Designing a minibinder against RadC

The binder covers a helical surface of the DNA repair protein RadC from Natrinema altunense, where nonpolar side chains lie among glutamates and an arginine. Every structure and binding effect described here comes from prediction, not experiment.

Target sequence: MNLSYSEIDEKLTSPSDVKSRYNHLKEKPKEYFYAVFLRADNSVIGDKLIGAGDPSNVATDIGDIVRTASVTNAQAVILVHNHPSLKSGATEADVEVTKEVEEVLQLLGIDLLDHLIIAEPVYSMKQHGDL

Starting binder: MKKKKKKKSKKKKKKKLKKHKKKLAKLMLKLALSGGGDEDAYQVQKYIDEIDKLDPEEKEILQKFFRKLIKILFPEFSEKSFKKLVKKAKK

The predicted pose of the binder on its target:
């Protein structure tokens, strides 16, 4: 379990906040998929690298998101990943993974607030109605 | 009237299914976090037995969701091996 705790009461209340935290992923040569675990006031408990490479590998790691959210007592989750091509927009795989995570989290009383795709420009699935 | 009855029945059925999905998800997550404790496994098996008593449409939907949860929470198990594991638990 490689949960990275936040040092400070950092809050993620907008796509701009997430962009500020994760924009460095634009420079990565492959996809890196993070889950960010939040308190009820949207302060960050921590984040976790869920997977790298193929979005289907992230689908097999949904259990890790759910288990980590439960053990940290997270009230909300944000998903973040980059497109190495910098192509903005959600793929079918991105939408499928996001719907699966949201369905399970919602049944457990945990909100999936957004899924941000780090690209040019950064793409909020919530703002575009994909979530 | 016929149209209104059908819509009301569909809404009630959808609400019932959501309640079952929520209960199943909570039971299976508790089992996963406990490392497979006998009491938690017994509660899962008991609930699977309740699902088997539902009408065929509801049963099929919930069994599909159950298989999805096994894949998510217990990826080392097939549906068959998971059912065998929880069936042997006793309280």
């Amino acid at each position: 379990m490689n949960l990275s705790y936040s040092e400070i009461d950092e809050k993620l209340t907008s796509p701009s906040d997430v962009k500020s935290r994760y924009n460095h992923l634009k420079e990565k040569p492959k996809e890196y998929f993070y889950a960010v675990f939040l308190r009820a006031d949207n302060s960050v408990i921590g984040d976790k690298l869920i997977g790298a490479g193929d979005p289907s590998n992230v689908a097999t790691d949904i259990g890790d998101i759910v288990r980590t959210a439960s053990v940290t007592n997270a009230q909300a989750v944000i998903l973040v990943h980059n497109h190495p091509s910098l192509k903005s927009g959600a793929t079918e795989a991105d939408v499928e993974v996001t719907k699966e995570v949201e369905e399970v989290l919602q049944l457990l009383g945990i909100d999936l607030l957004d899924h941000l795709i780090i690209a040019e420009p950064v793409y909020s699935m919530k703002q575009h109605g994909d979530l | 009237m016929k149209k209104k009855k059908k819509k009301k029945s569909k809404k009630k059925k959808k609400k019932k299914l959501k309640k079952h999905k929520k209960k199943l998800a909570k039971l299976m997550l508790k089992l996963a976090l406990s490392g497979g404790g006998d009491e938690d496994a017994y509660q899962v098996q008991k609930y699977i037995d309740e699902i088997d008593k539902l009408d065929p449409e509801e049963k099929e939907i919930l069994q599909k969701f159950f298989r999805k949860l096994i894949k998510i929470l217990f990826p080392e198990f097939s549906e068959k091996s998971f059912k065998k594991l929880v069936k042997k638990a006793k309280k």

At the start, the binder's helix 1 reaches target V66, E103, L107 and L108 through K21, K22 and L29. Its helix 3 meets target I62, E100, E103 and L107 through F65, K68 and I72. Each trial changes the best design so far and is compared with it.

Trial 1. Q: Binder L27, in helix 1, has no consistent contact with the target. What does L27A do? A: The design ranks about the same, and the change is dropped. Alanine makes no consistent contact either, although binder L29 now meets target R67. The leucine seems to contribute little to the interface.

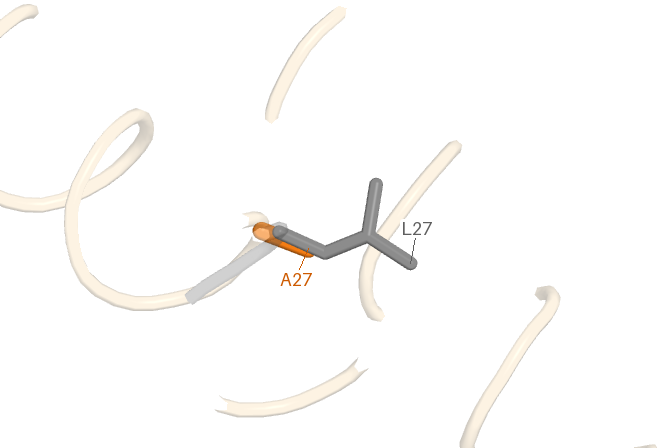
L27A, with no target residue near enough to draw; close-ups show old side chains in gray, new ones in orange and target residues in blue. Each close-up shows one of several predicted models, with close polar atoms joined by dashes; the text goes by what most predictions agree on, which may be fewer bonds.

Trial 2. Q: In binder helix 3, I72 rests against target I62, and L73 grazes target V66 and R67. How do I72R and L73F fare together? A: Predicted affinity is lower, and the binder cannot be placed reliably. Arginine may bring a charge into a nonpolar contact, but the two changes cannot be separated here. Neither is kept.

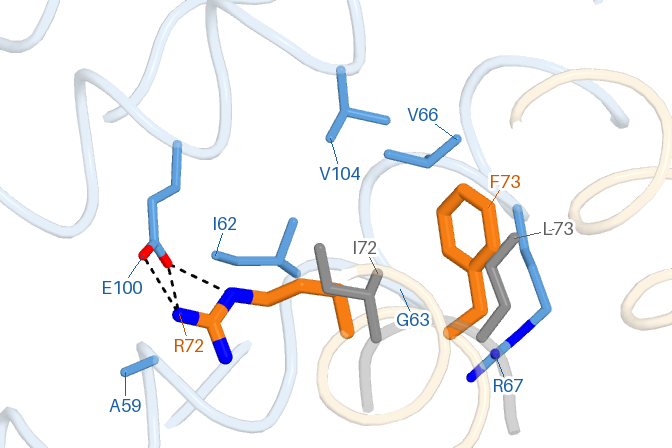
I72R and L73F near target I62, G63, V66 and R67.

Trial 3. Q: Binder K21 forms a salt bridge with target E103 and lies against L107, while binder K26 brushes target L107 and L108. What follows from K21E with K26M? A: The variant ranks lower and is set aside. Its position on the target is uncertain. Charge reversal probably turns attraction to E103 into repulsion, though the methionine may also contribute.

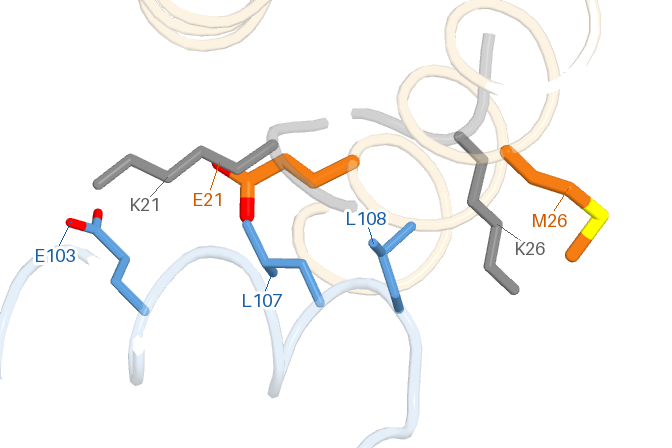
K21E and K26M with target E103, L107 and L108.

Trial 4. Q: Binder L29, in helix 1, sits against target V66 and L108. What happens with L29Y? A: This is expected to be a weaker binder, so leucine stays. No dependable arrangement emerges. A rigid ring with a polar hydroxyl may fit poorly against these aliphatic side chains.

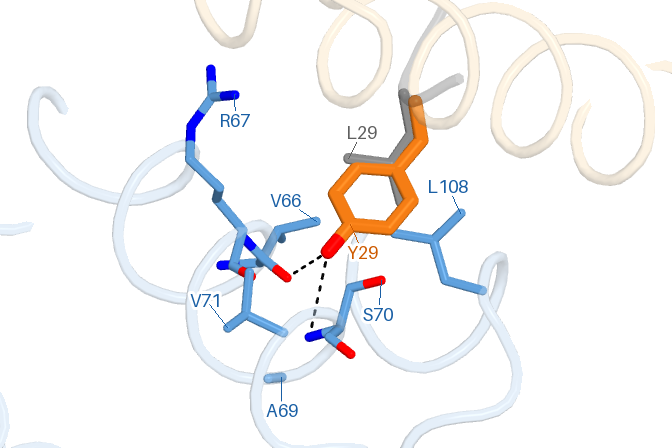
L29Y among target V66, R67, S70 and L108.

Trial 5. Q: And L29W, at the same contact with target V66 and L108? A: It ranks lower too and is discarded, again without a reliable placement. Since both aromatic residues lose ground, size or shape is a likelier cause than tyrosine's hydroxyl alone.

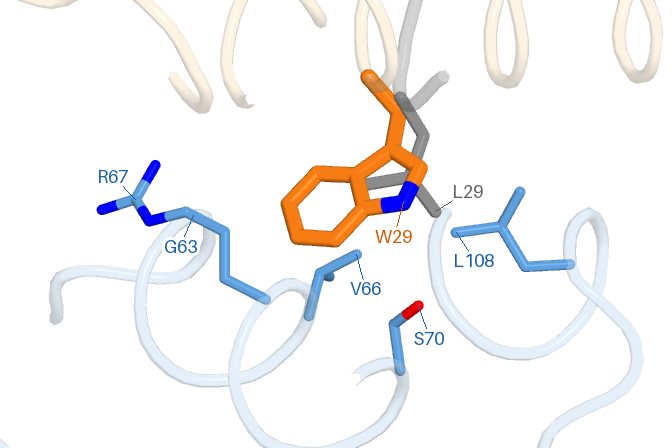
L29W beside target V66, R67, S70 and L108.

Trial 6. Q: In binder helix 3, F65 leans on target L107, and L73 only skims target V66 and R67. What about F65Y with L73F? A: Predicted affinity is essentially unchanged, and the starting design remains the best so far. Y65 keeps the L107 contact, F73 settles against target G63 and V66, and binder L29 reaches target R67. Binder K21, however, loses its salt bridge with target E103. Gains and losses may cancel.

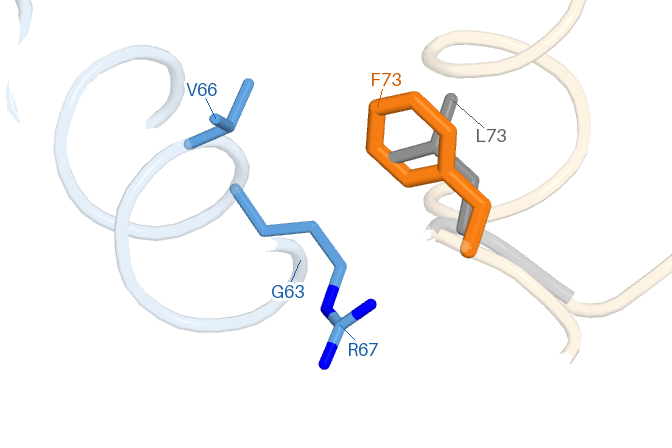
L73F with target G63, V66 and R67.

Trial 7. Q: Binder K68, in helix 3, lies along target E100 and forms a salt bridge with E103. What is the effect of K68E? A: A weaker binder is expected, and the change is not kept. The modelled complex is uncertain, but repulsion is a plausible reason, since a third carboxylate would sit beside two on the target.

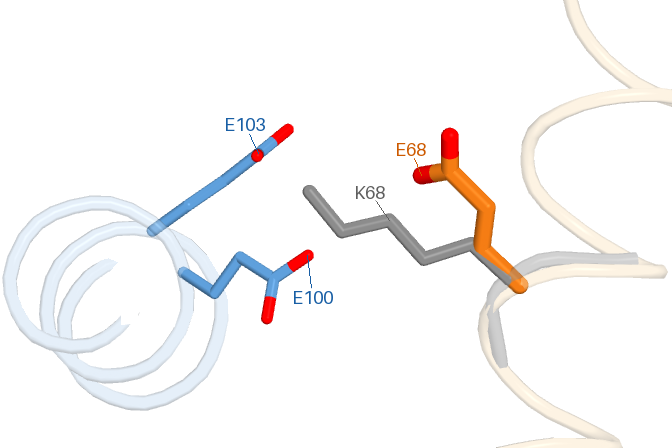
K68E with target E100 and E103.

Trial 8. Q: Binder K21 touches target E103 and L107, and binder I72 touches target I62. How does the design respond to K21W plus I72T? A: It ranks lower, with no trustworthy placement, and both changes are dropped. Tryptophan cannot form the salt bridge, while threonine offers I62 less nonpolar surface. Either could be responsible.

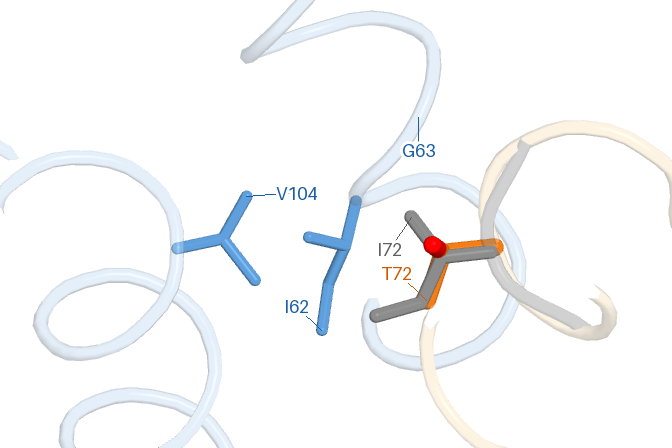
I72T, overlaid on the earlier design's pose, with target I62, G63 and V104.

Trial 9. Q: In binder helix 3, L69 has no lasting target contact, and L73 lightly touches target V66 and R67. What comes of L69Q and L73W? A: Predicted affinity is lower, so the pair is left behind. Where the binder sits is unclear. Tryptophan may be too bulky, or glutamine may disturb the binder's own packing.

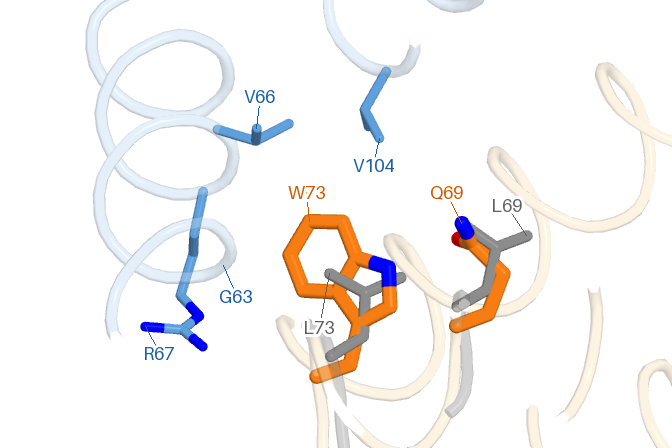
L69Q and L73W near target G63, V66, R67 and V104.

Trial 10. Q: In binder helix 1, K18 grazes target L107, and A25 grazes L107 and L108. How do K18P and A25L fare? A: The variant ranks lower and is not retained. No reliable complex is predicted. Proline lacks the backbone NH that a helix uses for hydrogen bonding, and leucine could crowd the target, so both are suspects.

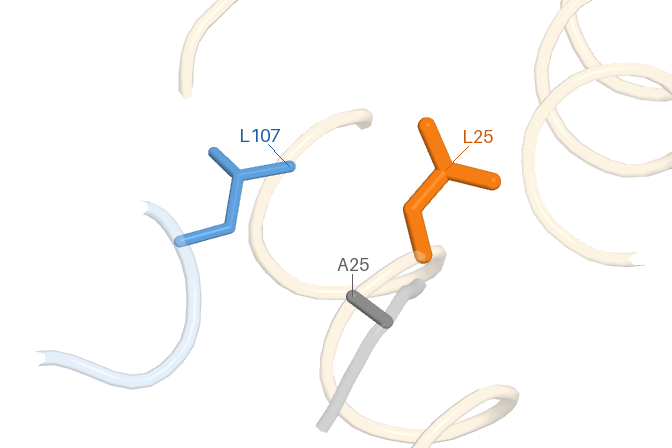
A25L, overlaid on the earlier design's pose, beside target L107.

Trial 11. Q: Neither binder A32, in helix 1, nor binder F77, in a loop, regularly touches the target. What do A32S and F77Y do? A: Predicted affinity is much higher, and this becomes the best design so far. S32 hydrogen-bonds to target R67, which also gains a contact with binder L29 and a hydrogen bond to the backbone of binder L73. Y77 still has no regular target contact. The serine hydroxyl may help anchor the arginine, but an indirect effect of the tyrosine cannot be excluded.

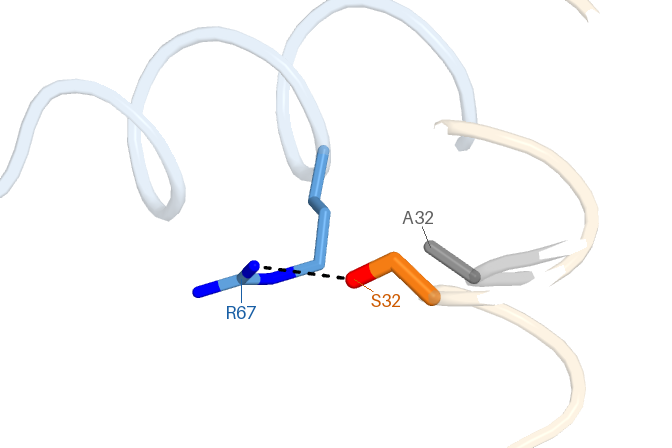
A32S with target R67.

Trial 12. Q: Binder L73 now meets target R67 through its backbone. What does L73F do by itself in this design? A: It ranks higher and is carried forward. The backbone hydrogen bond gives way to contacts with target G63 and V66. Glycine has no side chain, which probably leaves room for a flat ring against the helix. Trials 2 and 6 included the same change, so its partners or the surrounding design may have masked a benefit there.

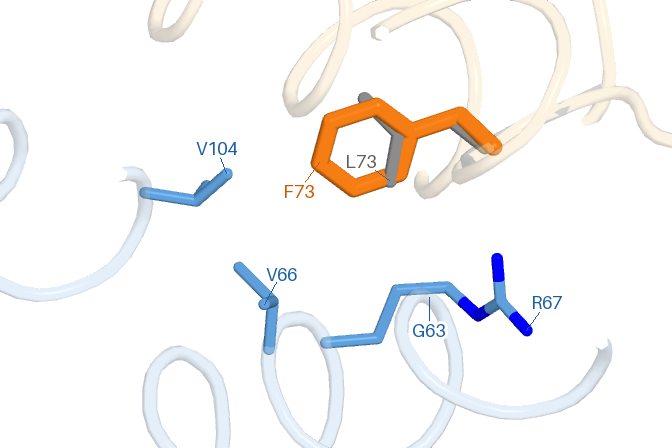
L73F with target G63, V66, R67 and V104.

Trial 13. Q: Binder K71, in helix 3, makes no consistent target contact. What happens with K71R? A: The ranking holds about level, and lysine stays. R71 does form a salt bridge with target E100. Such a pair may add little if it is exposed, because water competes for both charges.

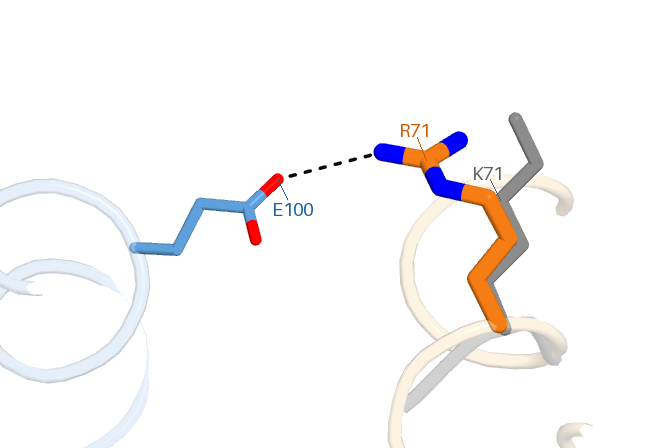
K71R with target E100.

Trial 14. Q: Binder F65 rests on target L107. How does F65M compare? A: Predicted affinity hardly moves, and phenylalanine is retained. Methionine keeps the L107 contact, as tyrosine did in trial 6. This position appears to need nonpolar surface without requiring a ring.

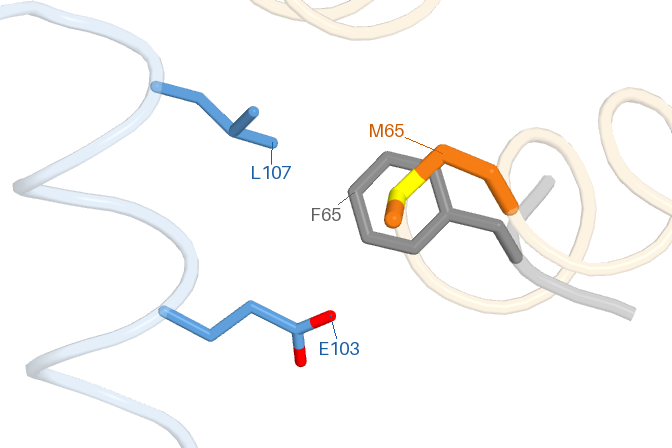
F65M with target E103 and L107.

Trial 15. Q: Binder K68 forms a salt bridge with target E103, and binder I72 contacts target I62. What results from K68M with I72M? A: The design is expected to be a stronger binder, and both changes are kept. Each methionine lies against target E100 and V104. M72 also keeps I62 and makes a backbone-to-backbone hydrogen bond with target G63. Binder K21 pairs with target E103 again, while binder L29 loses target L108. Flexible nonpolar chains probably cover V104 well, though the credit cannot be divided. Position 68 evidently can do without a positive charge, even though a negative one ranks lower.

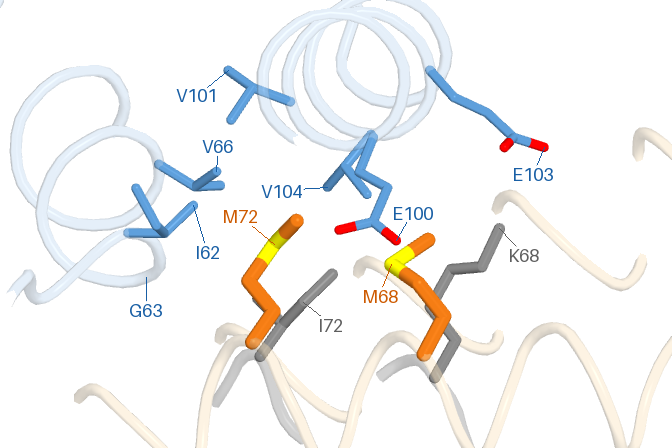
K68M and I72M with target I62, G63, E100, E103 and V104.

Trial 16. Q: Binder K26 now lies against target L108, and binder M72 contacts target I62, E100 and V104 and hydrogen-bonds with G63. What about K26F with M72W? A: The variant ranks far lower, and neither change is kept. F26 only brushes L108. W72 retains the side-chain contacts but loses the G63 hydrogen bond. Binder F65 also loses contact with target E103, and binder M68 with target V104. The bulky rings may prop the helices apart, but neither is tested alone.

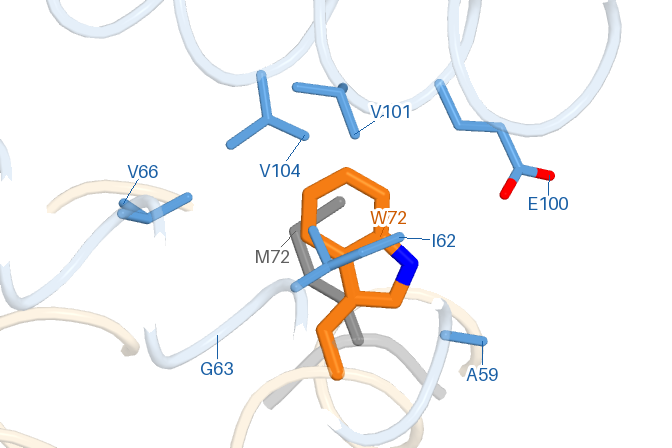
M72W with target I62, G63, E100 and V104.

The best design overall comes from trial 15 and carries A32S, K68M, I72M, L73F and F77Y. It ranks far higher than the start, and its interface is predicted with confidence.

Final binder: MKKKKKKKSKKKKKKKLKKHKKKLAKLMLKLSLSGGGDEDAYQVQKYIDEIDKLDPEEKEILQKFFRMLIKMFFPEYSEKSFKKLVKKAKK

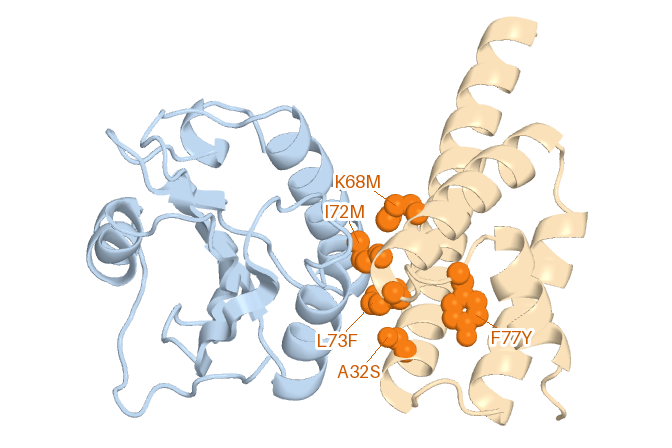
The final complex, with the target in pale blue, the binder in pale orange and side chains that differ from the start as orange spheres.

What does this target want? The predictions favor close nonpolar coverage from binder helix 3: flexible methionines at 68 and 72 over target V104 and E100, with M72 also reaching I62, and phenylalanine at 73 against target G63 and V66. Binder position 65 covers target L107 and tolerates phenylalanine, methionine or, in a paired change, tyrosine.

On binder helix 1, they favor leucine at 29 against target V66 and R67, and a small hydrogen-bonding serine at 32 for R67, introduced together with Y77 in the loop. Binder L33 adds contact with target R67 and V71. Binder K21 pairs with target E103, while binder K21 and K22 lie against target L107 and binder K26 against target L108.

The predictions disfavor large aromatics at binder position 29 and glutamate at 68. Paired changes suggest, less firmly, avoiding glutamate or tryptophan at 21, methionine or phenylalanine at 26, arginine, threonine or tryptophan at 72, tryptophan at 73, and proline within helix 1. An extra salt bridge from position 71 brings no clear predicted gain.